The target was a cupin from Streptomyces: MTTPAHSPADESADVVSLDVLAQRLLSEAQASTAGRAGRTVAALPGLRATLIALHAGQELAEHQAPGAALLGCLTGWVRLATAEQEWALHQRTLIPIPPEPHRLIADTPAVVMLIVRLT

The starting nanobody, numbered sequentially along its chain, was: QVQLVESGGGLVRPGGSLRLSCAASGSIRDMLALGWYRQAPGKQRELVARIENDGITDYADSVKGRFTISRDNAKNAVYLQMNSLKPEDTAVYYCNAVSLLRGGLVYWGQGTQVTVSS

Co-folded model of the target and the binder:
Amino acid sequence: MTTPAHSPADESADVVSLDVLAQRLLSEAQASTAGRAGRTVAALPGLRATLIALHAGQELAEHQAPGAALLGCLTGWVRLATAEQEWALHQRTLIPIPPEPHRLIADTPAVVMLIVRLT
Amino acid sequence: QVQLVESGGGLVRPGGSLRLSCAASGSIRDMLALGWYRQAPGKQRELVARIENDGITDYADSVKGRFTISRDNAKNAVYLQMNSLKPEDTAVYYCNAVSLLRGGLVYWGQGTQVTVSS
Repeated sequence: MTTPAHSPADESADVVSLDVLAQRLLSEAQASTAGRAGRTVAALPGLRATLIALHAGQELAEHQAPGAALLGCLTGWVRLATAEQEWALHQRTLIPIPPEPHRLIADTPAVVMLIVRLT
Repeated sequence: QVQLVESGGGLVRPGGSLRLSCAASGSIRDMLALGWYRQAPGKQRELVARIENDGITDYADSVKGRFTISRDNAKNAVYLQMNSLKPEDTAVYYCNAVSLLRGGLVYWGQGTQVTVSS
């Protein structure tokens, strides 16, 4: 699938198949020179959920201490790193993101879900 | 706290072999995963090999068929056998552990230098 007219993450109340979307995003990340692909899967007032696929070795960094946020891992291995600690996540795991600057590092091809409270 | 200490690095000619060892201060049976990472100057640290507590192993494509990770629970040690070494394997190699009891907390060793040159 190369250019759909609309995505599963539109505002209609459709069920999102995370497994199907994760596989599509992994393929997109492998084809991308940036080595990543993302899709908003839910956008509500005050809340956003985004699925992110990463090629092995990709890193995402956040300079600001985030508000309330959750990081879930659907496939692969990732590490969530702060200045003093790191946590490894594999499939079917979830961690509250610490309220400080952090980095997300993909040790393998991986798909994560980021759920963020918007203020 | 778990401490990890690597040994076995050194200088070797291309095509040679080295065996890295990682001694842990705590029981490695309590780890979800154990692994080896490497970092060459000016590059990001990368996963080289991982062994999970269920025995599943994973290797970077660049080392498959040449490197073997293993563990010895009785000796509380993790090993990396490196064969057919190439100059591009030159890096500091770090032992890594992922804690079961500390909710996935990651521990790192201090690193051991491996240099492959003619």

The structures here were computed, not measured, so every effect on binding is a prediction.

The first mutant combined R50K and V98K. In the binder's CDR2, Arg50 lay against target Trp77 and formed a salt bridge with target Asp107, while Val98 in CDR3 rested on target Ala88. The swaps yielded a far looser predicted binder than the starting design. No reliable pose emerged. Lysine kept the charge at 50 but lacked arginine's flat guanidinium group, and at 98 it probably brought charge into a nonpolar contact.

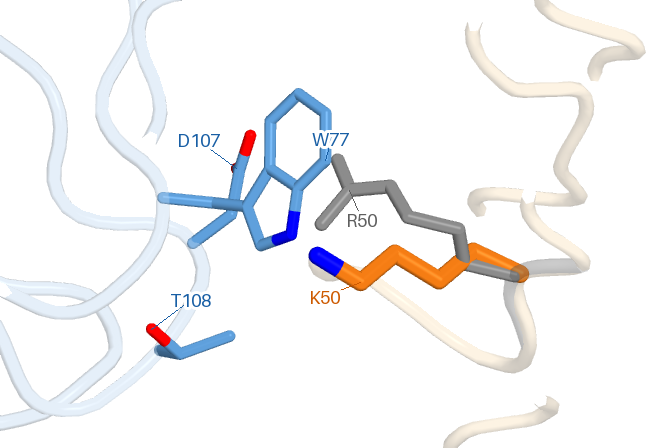
R50K is overlaid on the earlier pose, with the old side chain gray, the new one orange, and target Trp77, Asp107 and Thr108 blue. The close-ups each come from a single predicted structure, whose polar contacts are dashed; the text counts only contacts that most of the models share.

R50L came with V106Y, at a binder valine that shared a backbone hydrogen bond with target Glu86 and nestled against Glu86, Trp87 and Ala88. With these swaps, engagement was predicted to be severely impaired. The binder's placement was uncertain. Leucine could not replace the salt bridge, and tyrosine may have been too bulky where the two backbones met.

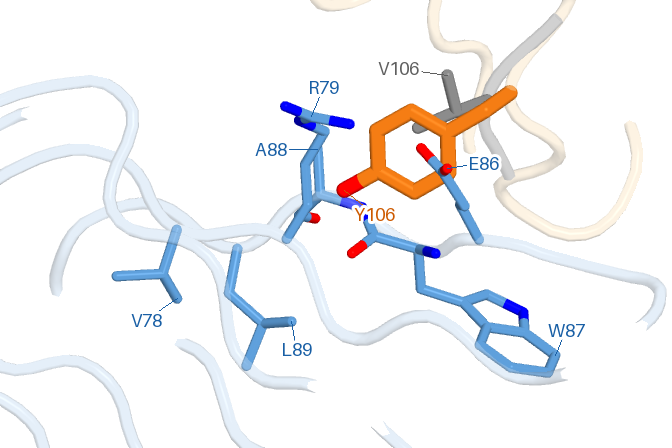
V106Y is overlaid on the earlier pose beside target Arg79, Glu86, Trp87 and Ala88.

The next mutant paired V106K with E52L, replacing a CDR2 glutamate that lay against target Trp77 and hydrogen-bonded to it. Predicted binding was sharply down on the starting design. The model gave no dependable arrangement, but leucine's side chain could not supply that hydrogen bond, and Lys106 may have sat poorly near the positive charge of target Arg79.

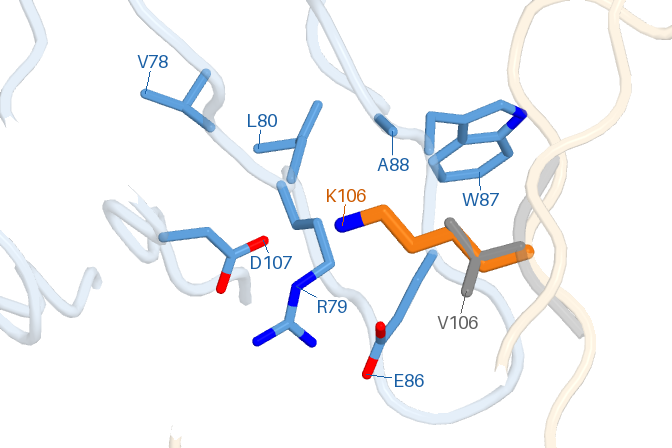
V106K is shown on the earlier pose near target Arg79, Glu86 and Trp87.

A33G and G104Q changed two small binder residues: Ala33 in CDR1 grazed target Trp77, and Gly104 in CDR3 made a backbone hydrogen bond with target Ala88. Bearing both, the binder was expected to bind much less strongly. Its contacts could not be assigned with confidence. Glycine might have loosened CDR1, or glutamine might have fitted badly beside the target strand.

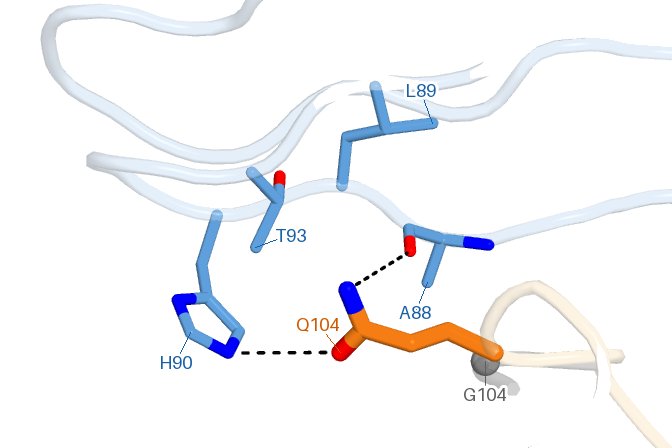
G104Q appears with target Ala88, Leu89, His90 and Thr93.

The same two binder positions then took A33F and G104I. These badly undermined the modelled interaction, leaving no trustworthy pose. A phenyl ring may have crowded target Trp77, and the β-branched isoleucine may have resisted the backbone shape needed to pair with target Ala88.

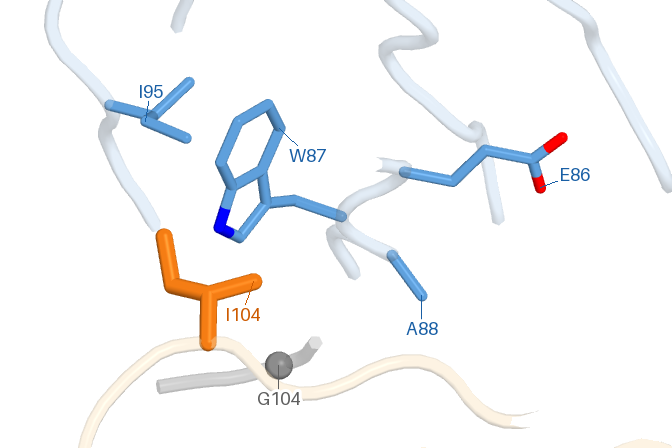
G104I is laid onto the earlier pose near target Glu86, Trp87 and Ala88.

L105K and V106I altered neighbours in CDR3, where Leu105 leaned on target Gln85 and Trp87, just ahead of the valine's backbone bond. This mutant was predicted to engage less tightly than the starting design, although the drop was smaller than the earlier ones. Its pose was unresolved. Lysine plausibly made a poorer partner for the indole ring, while isoleucine added bulk close to the strand.

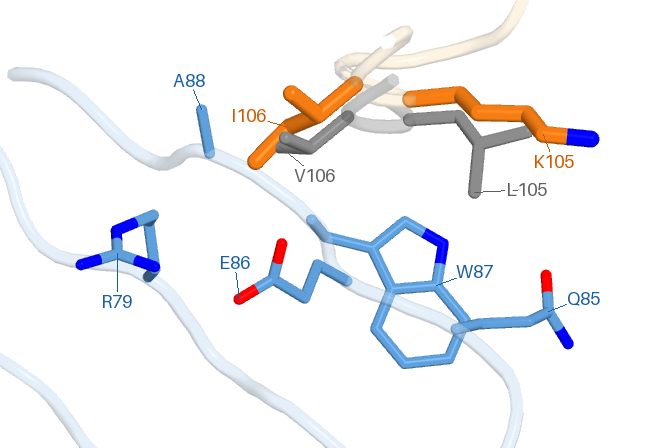
V106I and L105K appear with target Arg79, Gln85, Glu86 and Trp87.

V98W and V106W replaced the two binder valines that met target Ala88. Together they yielded a much looser binder in the prediction. No convincing complex formed, and I suspect two indoles needed more room than the closely paired backbones allowed.

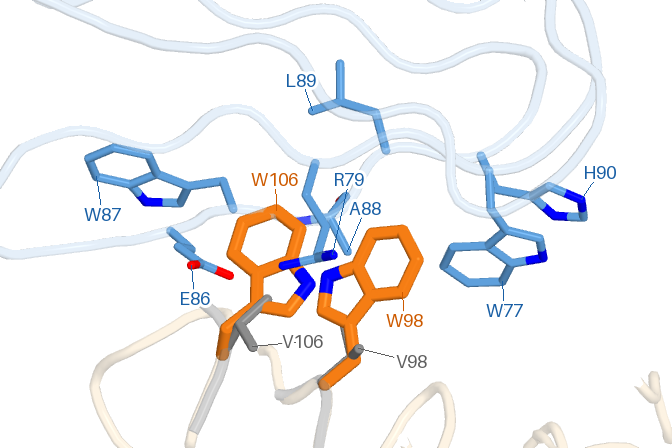
V106W and V98W are overlaid on the earlier pose near target Trp77, Arg79 and Ala88.

M31F in CDR1 and L101V in CDR3 changed binder residues that had no lasting contact with the target. With this pair, engagement was predicted to be enhanced, and the mutant became the best design so far. Neither new side chain made a steady contact, and binder Trp108 lost its packing against target Glu86. The contacts did not explain the gain; an effect on loop shape was possible. Both swaps were carried forward.

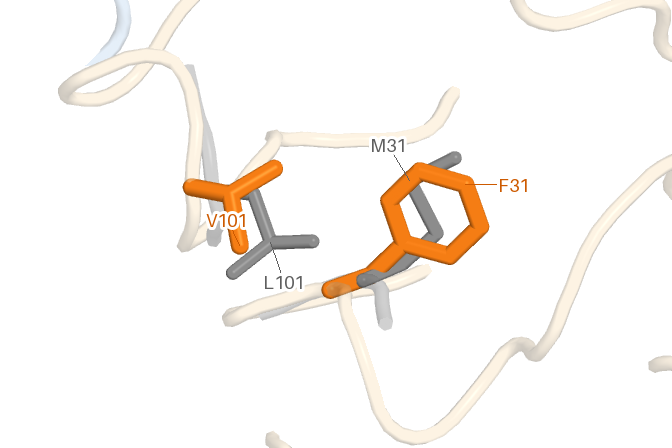
M31F and L101V are shown with no target residue near enough to draw.

On that background came D58E and V98I. Binder Asp58 only brushed target Thr108, and Val98 still sat on target Ala88. Computed binding was far down on the best design so far, with no reliable pose. Each swap added just one carbon, suggesting that at least one of these positions had little tolerance for extra size.

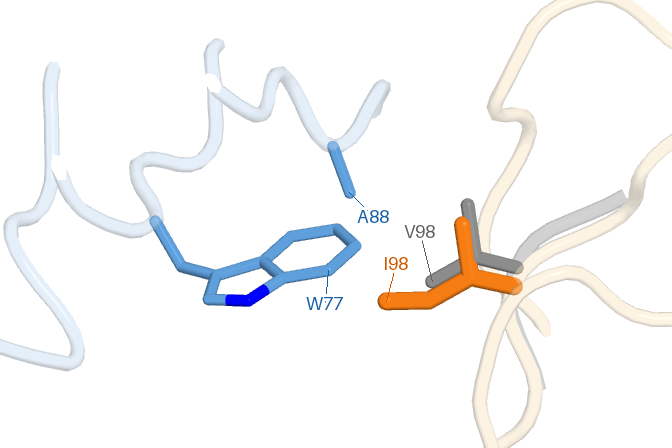
V98I is shown beside target Trp77 and Ala88.

G103A changed a CDR3 glycine that skimmed target Trp87, and V106L changed the valine, which now touched target Arg79 as well as Glu86 through Ala88. Bearing these swaps, the binder was predicted to bind far less strongly. Its position was poorly defined. The loop may have needed glycine's freedom, or leucine may have reached too far for the space valine filled.

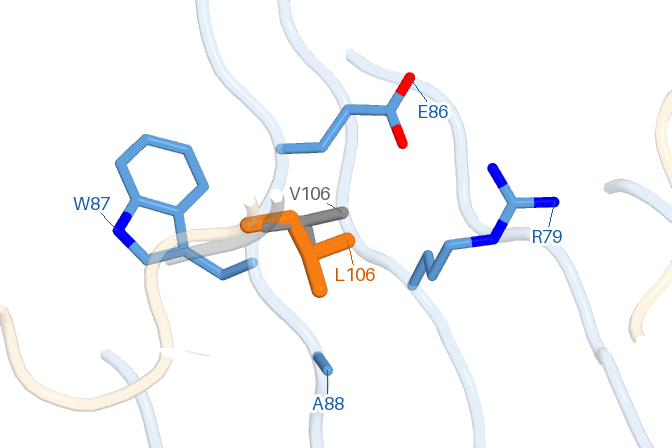
V106L appears among target Arg79, Glu86, Trp87 and Ala88.

R50Y and G103Y put tyrosines in place of the binder arginine spanning target Trp77 and Asp107 and the glycine beside target Trp87. The computed interaction was greatly undermined. There was no dependable pose to inspect, but losing the positive charge near the aspartate or crowding the CDR3 loop could each have contributed.

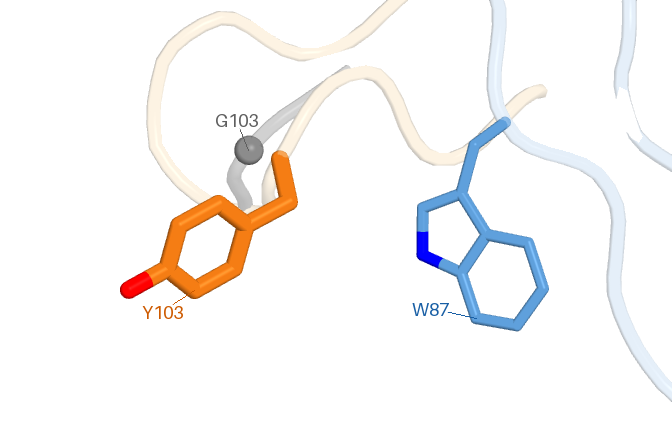
G103Y is placed on the earlier pose next to target Trp87.

G103P and L105E both changed binder residues near target Trp87, which the glycine just reached and the leucine lay against. The mutant was expected to engage far less tightly than the best design so far, and it could not be placed with confidence. Proline may have distorted the loop, while glutamate offered a charge where a hydrocarbon had covered the ring.

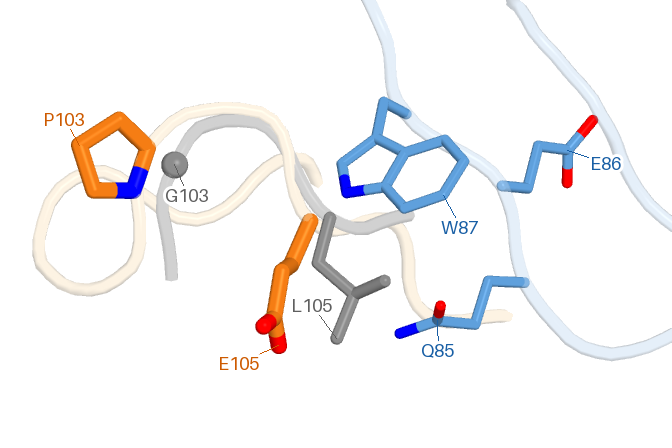
L105E and G103P appear with target Gln85, Glu86 and Trp87.

I56T and D58S both fell in CDR2, where Ile56 had no persistent target contact and Asp58 lightly touched target Thr108. They yielded a tighter predicted binder, which became the best design so far, and both were kept. Neither Thr56 nor Ser58 held a steady contact, so the cause was unclear. Removing a negative charge in the neighbourhood of target Asp107 might have helped, as might a more polar residue at 56.

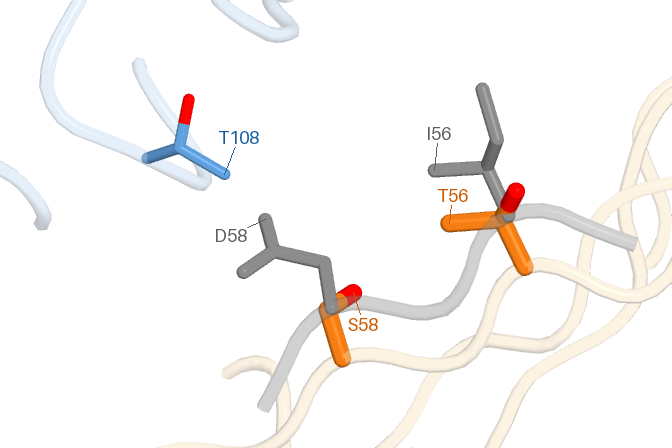
D58S and I56T are shown with target Thr108.

L105D and V106A returned to the CDR3 pair that covered target Arg79 and Gln85 through Ala88. With these swaps, modelled engagement was heavily impaired. No clear pose remained. Both residues could in principle still make backbone bonds, so the loss of nonpolar surface, along with a new acid near target Glu86, seemed the likelier cause.

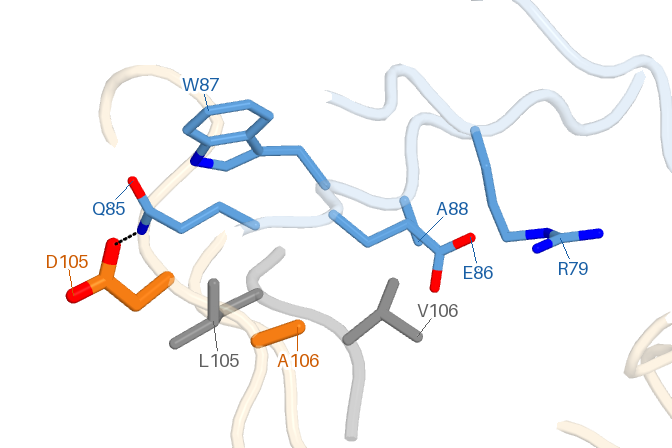
V106A and L105D appear with target Arg79, Gln85, Glu86 and Trp87.

R50M was combined with G103S. By now binder Arg50 lay on target Trp77 without its earlier salt bridge, and Gly103 still grazed target Trp87. Predicted binding was steeply down on the best design so far. Here the pose could be read: Met50 and Ser103 kept those same contacts, while binder Glu52 regained a hydrogen bond to target Trp77 and binder Leu32 lost its packing on that ring. These shifts hardly explained so large a fall. Arginine's charge or shape, or glycine's flexibility, may have mattered beyond the visible contacts.

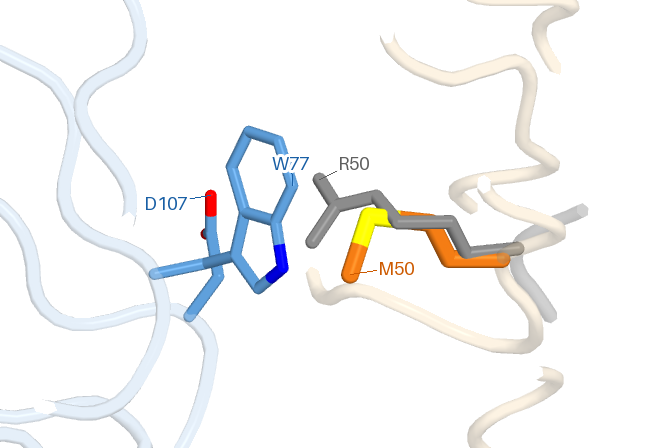
R50M is shown beside target Trp77 and Asp107.

F31M restored the original CDR1 residue at a position without steady contacts, and G104N replaced the glycine whose backbone bonded to target Ala88. Bearing both, the binder was predicted to bind more strongly and was carried forward as the best design so far. Asn104 kept the backbone bond and added a second, from its side chain to the backbone of target Ala88, while Met31 made no lasting contact. The added bond was the likeliest reason for the gain, though the two swaps were not separated. The earlier glutamine, one carbon longer, may have misplaced its amide or suffered from the accompanying A33G.

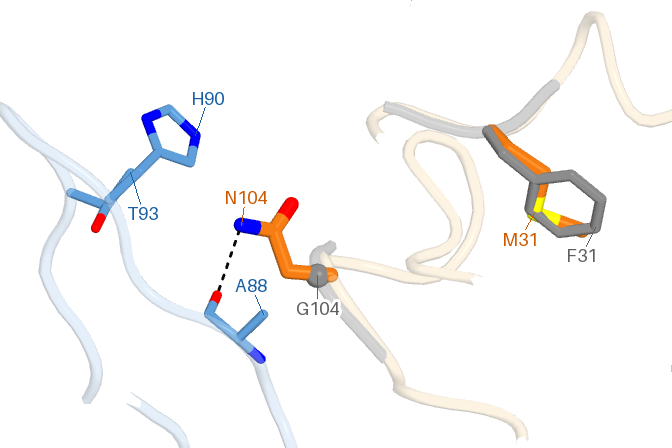
G104N and F31M are shown with target Ala88, His90 and Thr93.

A33F was then paired with N104Y. Binder Ala33 now sat against target Trp77, and Asn104 was anchored to target Ala88. The swaps severely undermined the predicted interaction and left the pose in doubt. Tyrosine probably could not reproduce the short amide's bond, and phenylalanine may again have lacked room beside the tryptophan.

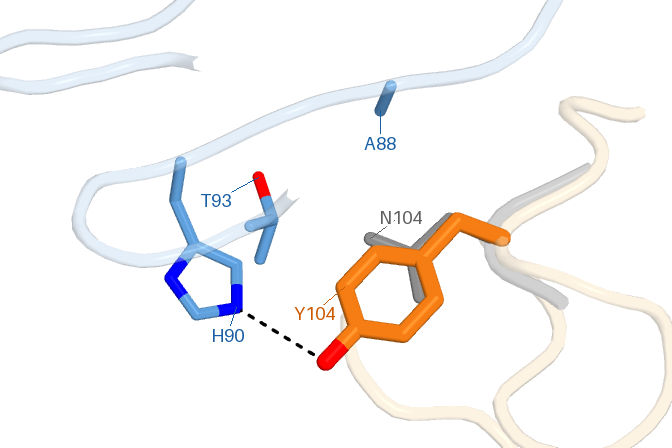
N104Y appears near target Ala88, His90 and Thr93.

R50Y and V106I changed the binder's arginine on target Trp77 and its valine opposite target Glu86. This mutant was computed to engage much less tightly than the best design so far, with no credible pose. Both swaps had already appeared in weaker predicted binders with other partners, so either could have been a poor fit.

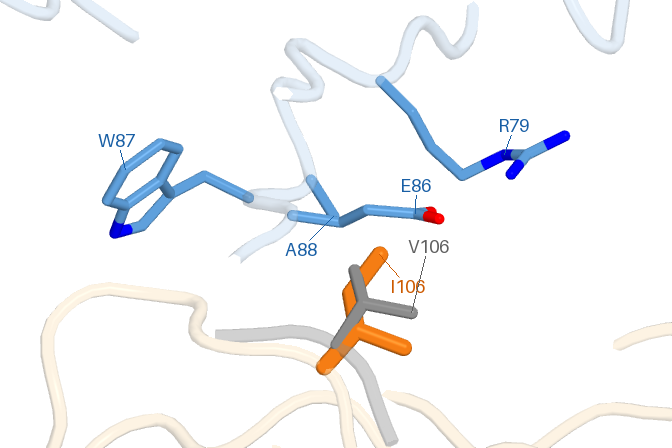
V106I is shown among target Arg79, Glu86, Trp87 and Ala88.

R50V and V106Q replaced the same two binder residues, facing the same tryptophan and strand. They yielded a far looser predicted binder whose contacts could not be trusted. Valine was probably too short to cover target Trp77 as arginine had, and glutamine brought length and polarity to a site that seemed to suit a compact hydrocarbon.

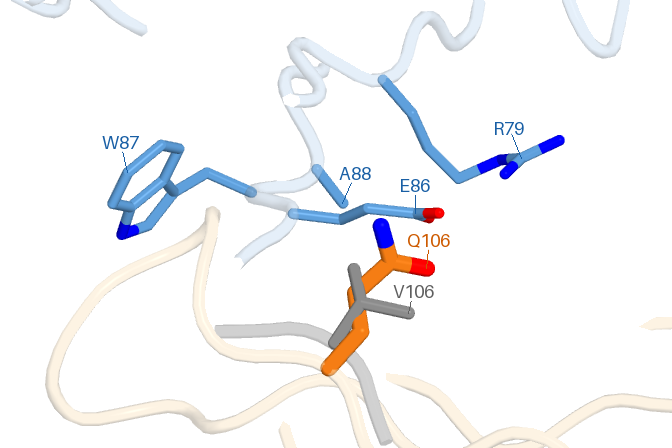
V106Q is overlaid on the earlier pose beside target Arg79, Glu86, Trp87 and Ala88.

The best design overall carried I56T, D58S, L101V and G104N. It had a confidently modelled interface and was predicted to be far better than the start: QVQLVESGGGLVRPGGSLRLSCAASGSIRDMLALGWYRQAPGKQRELVARIENDGTTSYADSVKGRFTISRDNAKNAVYLQMNSLKPEDTAVYYCNAVSLVRGNLVYWGQGTQVTVSS

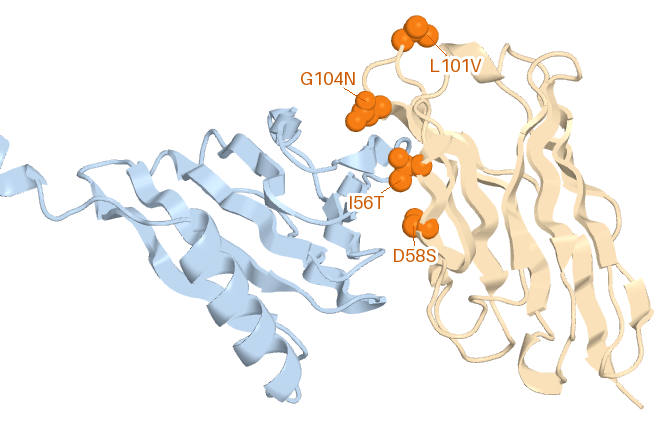
The whole final complex is shown with the target pale blue, the binder pale orange, and side chains that differ from the start as orange spheres.

The predictions favored a binder whose CDR3 ran along target Gln85 through Ala88, with backbone hydrogen bonds from positions 104 and 106. The preferred side chains were a short amide at 104, leucine at 105 against target Trp87, and compact valines at 98 and 106. Alongside, binder Leu32, Ala33, Arg50 and Glu52 gathered around target Trp77, with the small alanine and the long, flat-tipped arginine never bettered. The framework contributed too, though it was never varied: Tyr37 and Leu47 met target Asp107, and Trp108 lay on target Arg79 and hydrogen-bonded to target Glu86.

The predictions disfavored charge at binder position 105, extra bulk at 33 or 98, and replacement of Arg50, Gly103 or Val106, even by close relatives. Because every swap came paired, those cautions rested on recurring patterns rather than isolated tests. The predicted gains came from mutants that kept the central packing residues and changed the periphery, in one case also adding a side-chain hydrogen bond to the target's backbone.